# Shaping a nanobody interface against a RelE/StbE toxin

The target is a RelE/StbE family mRNA interferase toxin from a type II toxin-antitoxin system of a Candidatus Levybacteria bacterium. Its binding site is a patch of β-strands, bordered by loops, that mixes hydrophobic and charged side chains.

Target sequence: MNQRRKDEFEIVLPSSGKGKRELELLHRRRKRQVEKALSKLRNNPTDYTVKGIEKINEHNLGEYTIRVSKGDRIYYDVDRKNKRVLLLRAGKHDLYRLL

Starting nanobody: QVQLQESGGGLVQAGGSLKLSCTASGLDLSIGAMGWFRQIARKKREFVASIRLFSGKTNYLDSVKGRFIISRDDAKNTLYLQMNSLKPEDTAVYYCAARGDSGYTTDPDEYDYWGQGTQVTVSS

Co-folded model of the target and the binder:
Amino acid sequence: MNQRRKDEFEIVLPSSGKGKRELELLHRRRKRQVEKALSKLRNNPTDYTVKGIEKINEHNLGEYTIRVSKGDRIYYDVDRKNKRVLLLRAGKHDLYRLL
Amino acid sequence: QVQLQESGGGLVQAGGSLKLSCTASGLDLSIGAMGWFRQIARKKREFVASIRLFSGKTNYLDSVKGRFIISRDDAKNTLYLQMNSLKPEDTAVYYCAARGDSGYTTDPDEYDYWGQGTQVTVSS
């Protein structure tokens, strides 16, 4: 009752595929940092004043990325009308840059 | 069960316009993507445009940017491709495609569902 979700965004996880495996692996390796990042996304996933959130222009990765730890990021899309965040990909920043 | 049906193709003179439609049935597209691909003869299918159904973000092949507009009517489960300033090199069979899982790609091999195609012919 006290954890009202008036302005919180819902986190939507990928159900299958490469992104699901990447997110599971990153969560195991960086549990606390991943949970902290998800808390930020629930609060305001497009807040550019929050360090670590950036808009990206990549065709295949997502609209936004959030830093989990040095070198690790989560890539995601945002549906502001329905207040949802779809997690898409996760992993080392340098790996995605080389692609 | 899942069906995609294209319509709106035809013959048009260079500089003209066409609007393609793709009606989807039997598919929940809330988190996937839909797109248009085109194919000339025996060449591989070429990415043209896509829309991420979750966010509404669109992407385009560079050579069609500014000329083609992808859009969607959620109430009708219909995807559109408005094709303006058509050129003879746009002549192709246009396919509607859908991807039902998370993510997005320009690779035709990553799309799960396909229509039968509609011919667009642009005469000089």
């Amino acid at each position: 009752m006290n954890q009202r979700r008036k302005d919180e965004f819902e986190i939507v996880l990928p159900s299958s595929g490469k992104g699901k495996r990447e997110l599971e692996l990153l969560h195991r390796r960086r549990k606390r940092q991943v949970e902290k990042a998800l808390s930020k996304l629930r609060n305001n996933p497009t807040d550019y004043t929050v360090k670590g959130i950036e808009k990206i222009n990549e065709h295949n990765l997502g609209e936004y990325t959030i830093r989990v730890s040095k070198g690790d990021r989560i890539y995601y899309d945002v549906d502001r009308k329905n207040k949802r965040v779809l997690l898409l990909r996760a992993g080392k920043h340098d790996l995605y840059r080389l692609l | 069960q899942v069906q995609l049906q294209e319509s709106g193709g035809g013959l048009v003179q260079a500089g003209g316009s066409l609007k393609l439609s793709c009606t989807a049935s039997g598919l929940d597209l809330s988190i996937g993507a839909m797109g248009w691909f085109r194919q000339i003869a025996r060449k591989k299918r070429e990415f043209v445009a896509s829309i991420r159904l979750f966010s509404g973000k669109t992407n385009y092949l560079d050579s069609v940017k500014g000329r083609f507009i992808i859009s969607r009517d959620d109430a009708k489960n219909t995807l559109y491709l408005q094709m303006n300033s058509l050129k003879p090199e746009d002549t192709a069979v246009y396919y509607c495609a859908a991807r039902g899982d998370s993510g997005y790609t320009t690779d035709p091999d990553e799309y799960d569902y396909w229509g039968q195609g509609t011919q667009v012919t642009v005469s000089s």

Numbering is sequential along each chain, without an antibody scheme. Initially, the nanobody's R52 forms a salt bridge with target D77, and its F54 covers the strands around target V12, D79 and L86. Its K57 meets target E63, S102 meets target L86 and L88, and Y104 meets target H59 and N60.

All structures and binding effects are predictions from modelled interfaces, not measurements. Each design mutates the reference, the best nanobody so far.

## Design 1

I31E/S55L/G103R is predicted to destabilize binding. The original residues only graze the target: I31 at L86, S55 around D77, and G103 at L88. Two new charges near leucines may be costly, but no reliable pose emerges to confirm this.

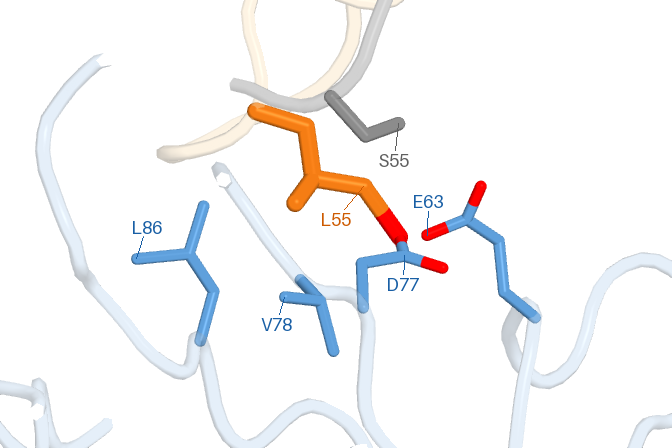
S55L near target E63, D77, V78 and L86, with the old side chain gray, the new one orange and target residues blue. The close-ups each come from a single predicted structure, whose polar contacts are dashed; the text follows the consensus of the predictions, so the two can differ.

## Design 2

The predicted outcome of F54W/G103D/Y104F is a loss of binding. Tryptophan enlarges a ring already pressed against the target's strands, aspartate adds charge near target L88, and phenylalanine removes a hydroxyl near target N60. The complex cannot be modelled reliably, leaving the cause open.

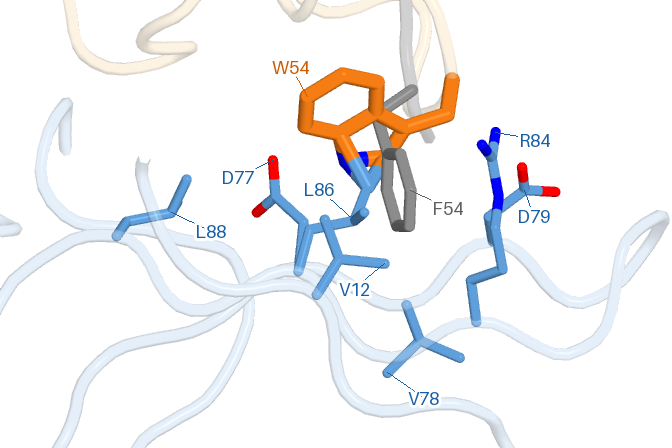
F54W with target V12, D77, D79, R84 and L86.

## Design 3

The affinity computed for F54Y/S55R/T105D trails that of the reference. Arginine might seem suited to the acidic target E63 and D77, but it is far longer than serine, and tyrosine adds bulk next door. Without a dependable pose, crowding remains a guess.

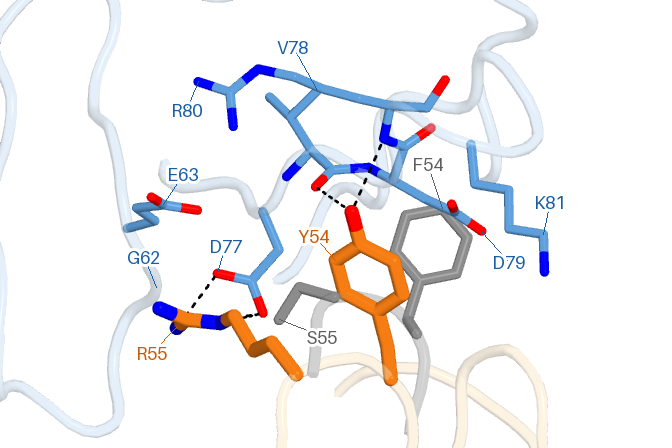
F54Y/S55R with target E63, D77, V78 and D79.

## Design 4

Versus the reference, S30A/G103S is predicted to be the weaker binder. The nanobody's S30 has no lasting target contact and G103 only brushes target L88, so contacts do not explain why the pose becomes uncertain. Losing glycine's flexibility may matter.

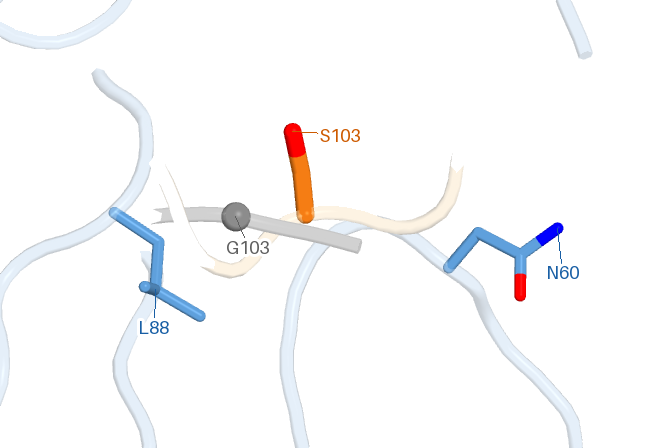
G103S near target N60 and L88.

## Design 5

With F54V/T106V, the nanobody is predicted to bind far more tightly. Valine at 54 retains only target D79 and L86 from phenylalanine's broad footprint, while position 106 has no stable contact before or after.

The pose shifts, however. The nanobody's R52 gains a hydrogen bond to the backbone of target N60 and contact with target L88, and S55 settles against target E63. A smaller residue at 54 may let CDR2 seat better, though neither mutation is tested alone. This design becomes the reference.

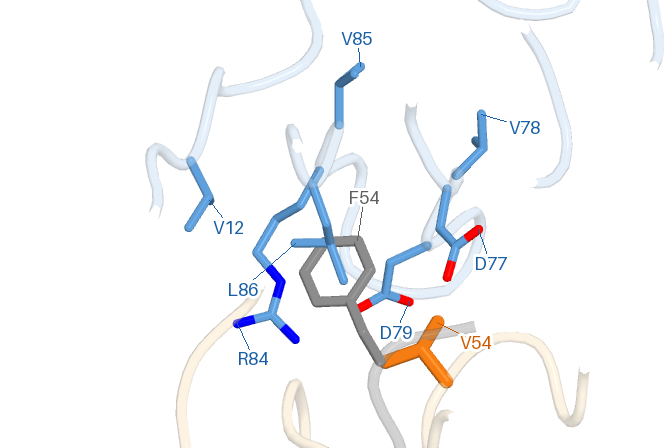
F54V with target V12, D77, D79, R84 and L86.

## Design 6

V54H/S102P/V106E yields a much looser predicted binder. The new H54 and E106 hydrogen-bond to target D77 and N60, respectively. P102 exchanges serine's hydrogen bond to the target L87 backbone for contact with target V12 and L86. Meanwhile, the nanobody's R52 loses its packing against target D77 and L88, and S55 leaves target E63. The added hydrogen bonds apparently fail to repay this disturbance.

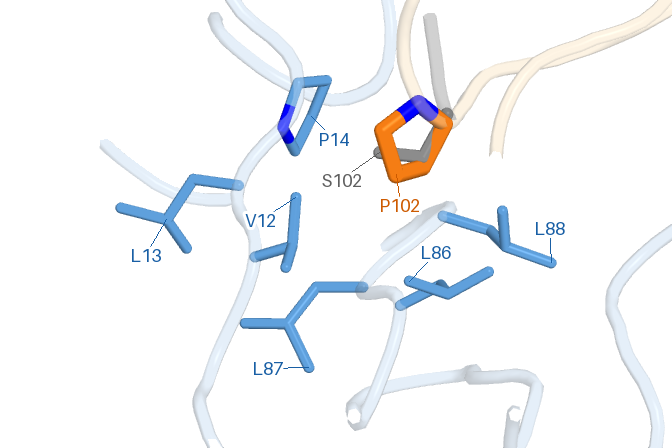
S102P with target V12, L86, L87 and L88.

## Design 7

I31P/S102D/Y104W is predicted to be strongly destabilizing for binding, and gives no trustworthy pose. In the reference, I31 rests on target L86, S102 bonds to the target L87 backbone, and Y104 lies against target L61, R89 and L99. Proline may distort CDR1, while aspartate would bring charge to a largely hydrophobic strand surface.

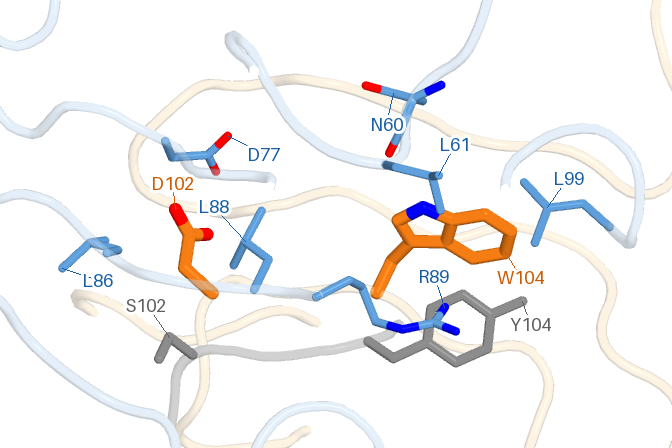
Y104W/S102D laid onto the reference pose, near target L61, L86, L88 and R89.

## Design 8

The expected outcome of R52Y/S55N/Y104F is a large loss of binding. The reference's R52 bridges two parts of the target, hydrogen-bonding to N60 and pairing with D77, which also bonds to the nanobody's S55. Tyrosine cannot supply the positive charge. That is a plausible cause, although three residues change and the pose is unresolved.

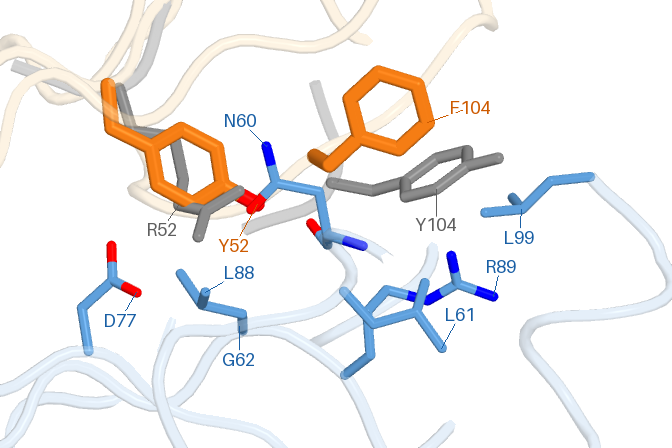
Y104F/R52Y laid onto the reference pose, near target N60, D77, L88 and R89.

## Design 9

The modelled affinity of N59L/D101Y/G103M falls far below the reference's. The mutations replace the nanobody's N59, which touches target N60, and D101, which hydrogen-bonds to the side chain and backbone of target S15. Bulkier, less polar residues may suit these loops poorly, but no credible pose is available.

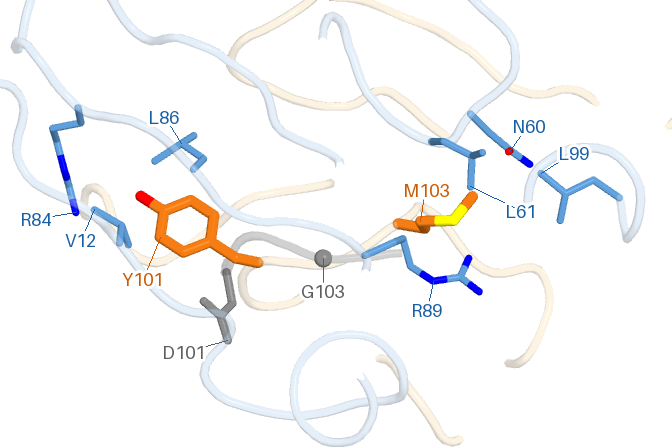
D101Y/G103M with target V12, L61, L86 and R89.

## Design 10

Versus the reference, V54T/D101T is predicted to be much the weaker binder, with no settled pose. Threonine keeps valine's shape but places a hydroxyl near target L86. At 101, it removes the carboxylate of the residue that holds target S15. Either change could be responsible.

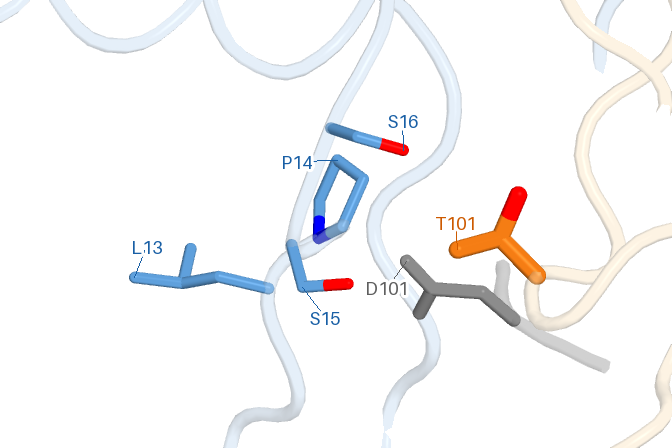
D101T laid onto the reference pose, beside target P14, S15 and S16.

## Design 11

S55Y/S102Y gives a nanobody expected to bind far more loosely. Both serines make close hydrogen bonds, S55 to target D77 and S102 to the target L87 backbone. Aromatic rings may not fit these spaces, though the model cannot place the binder with certainty.

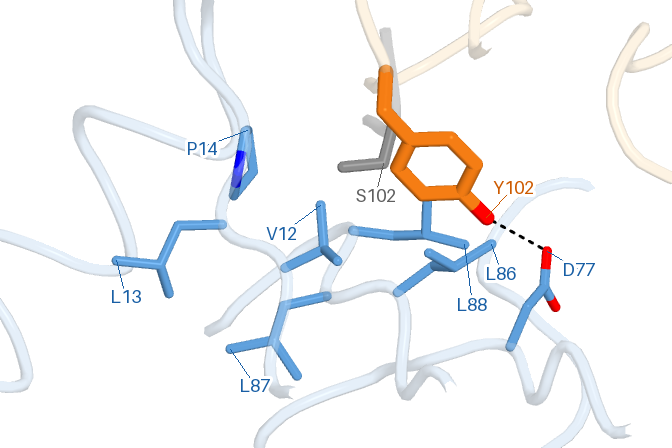
S102Y with target V12, L86, L87 and L88.

## Design 12

S55A/S102P/Y104D yields a tighter predicted binder. A55 stays against target E63 and D77 without serine's hydrogen bond, and P102 lies on the hydrophobic target V12 and L86. D104 trades tyrosine's broad packing for a salt bridge with target R89. Elsewhere, the nanobody's D107 gains contact with target K18, while D101 loses packing against target P14 and S15.

Charge pairing and compact nonpolar contacts probably outweigh the losses, but the credit cannot be divided. S102P also appears in design 6, so its companions matter. All three mutations join the reference.

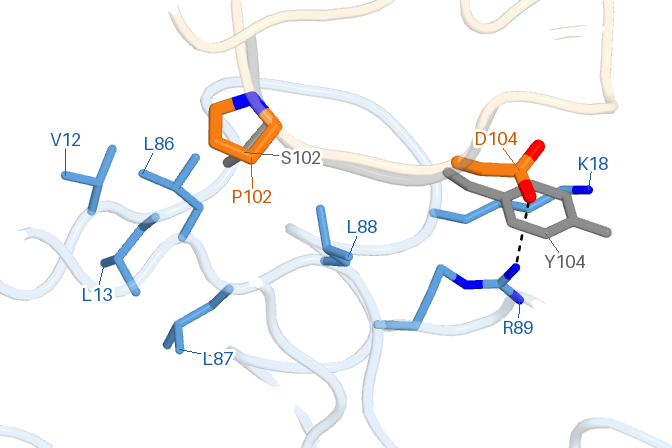
S102P/Y104D with target V12, K18, L86 and R89.

## Design 13

K57N/E110N is predicted to destabilize binding severely. Position 57 touches the target only lightly either way. The reference's E110, however, lies along target G17 and K18 and hydrogen-bonds to the K18 backbone, whereas the shorter, neutral asparagine hardly reaches them. The nanobody also loses D107's salt bridge with target K18 and a hydrogen bond from R52 to target N60, suggesting that both ends of the interface loosen.

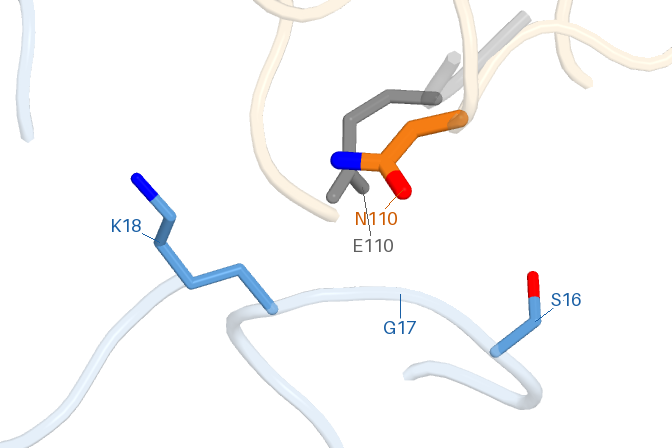
E110N beside target S16, G17 and K18.

## Design 14

The computed outcome of G103R/E110D is a large loss of binding. R103 lands against target R89, bringing like charges together. D110 retains glutamate's charge but loses steady contact with the target, suggesting that length matters here. The nanobody's T58 and N59 also let go of target N60.

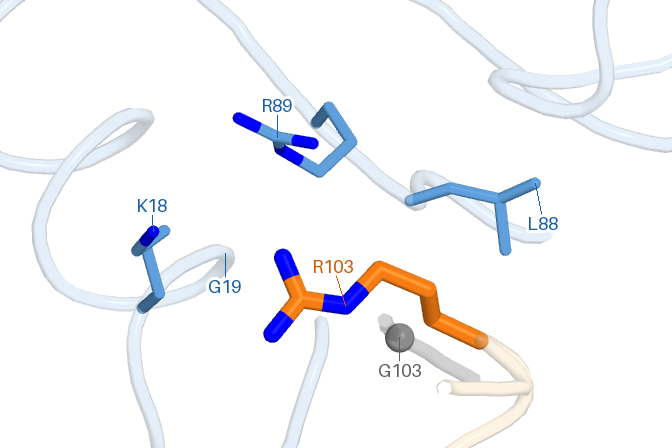
G103R near target K18, L88 and R89.

## Design 15

The affinity predicted for G103V/D104H trails the reference's by a wide margin. V103 gains contact with target L61 and R89, but H104 gives up the salt bridge to R89. The pose shifts and the nanobody's D101 takes over that bridge, while R52 and T58 each lose a hydrogen bond to target N60. The new CDR3 contacts seem to come at CDR2's expense.

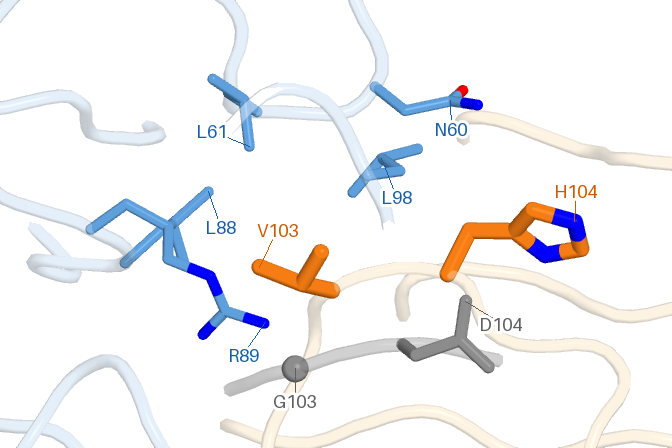
G103V/D104H near target N60, L61, L88 and R89, with the old binder laid onto the new pose.

## Design 16

Versus the reference, R52G/D104I/E110S is expected to bind far more weakly. It removes three charged side chains that engage the target at D77, R89 and K18, respectively. No convincing pose remains, so their separate contributions are unknown.

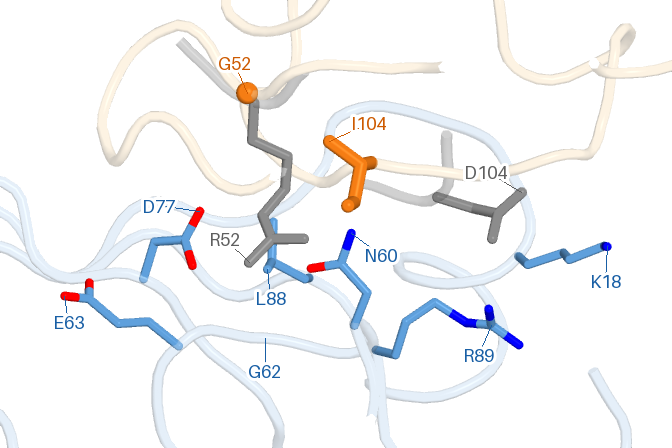
R52G/D104I laid onto the reference pose, near target N60, D77, L88 and R89.

## Design 17

With R52K/A55T, predicted binding is much looser. T55 keeps alanine's contacts. K52 preserves the salt bridge to target D77 but bonds to the target H59 backbone instead of N60, and no longer lies against target G62 and L88. The nanobody's T58 and N59 also release target N60, and new bonds to it from D104 and T105 evidently do not compensate. Arginine's flat guanidinium group probably supplies more than charge.

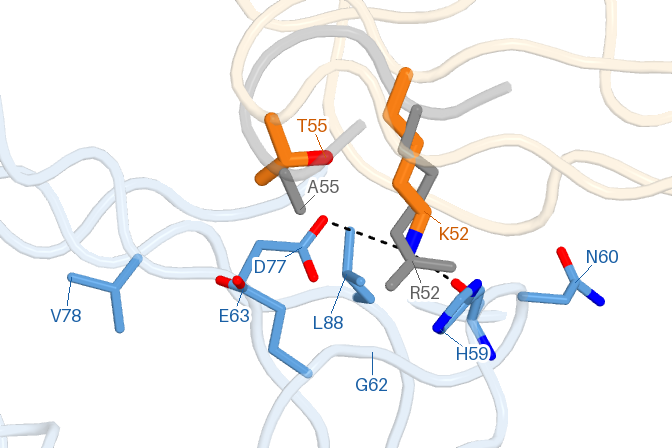
R52K/A55T with target H59, N60, E63, D77 and L88.

## What the target favors

Design 12 is the best overall. It carries F54V/S55A/S102P/Y104D/T106V, has a confidently modelled interface, and is predicted to bind far better than the starting nanobody.

Final nanobody: QVQLQESGGGLVQAGGSLKLSCTASGLDLSIGAMGWFRQIARKKREFVASIRLVAGKTNYLDSVKGRFIISRDDAKNTLYLQMNSLKPEDTAVYYCAARGDPGDTVDPDEYDYWGQGTQVTVSS

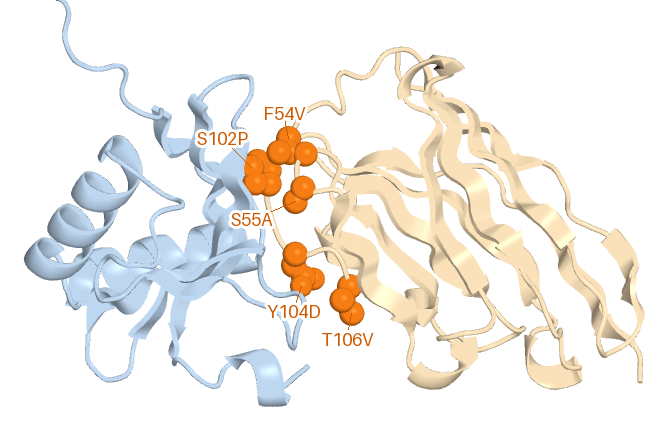
The final complex, with the target pale blue, the nanobody pale orange and side chains that differ from the start as orange spheres.

In CDR2, the predictions favor arginine at 52, linking target D77, N60 and L88, with T58 and N59 also holding target N60. Compact nonpolar residues suit the strands: the nanobody's V54, P102 and I31 surround target L86, and A55 fits against target E63 and D77.

In CDR3, they favor acidic side chains: D101 for target S15, D104 for target R89, and D107 and the longer E110 for target K18. Every design replacing G103 fares worse.

The predictions discourage bulky residues at 54, 55 and 102, positive charge beside target R89, and new contacts gained by unseating R52. Because mutations always come in groups, these preferences are inferences about combinations rather than established effects of single residues.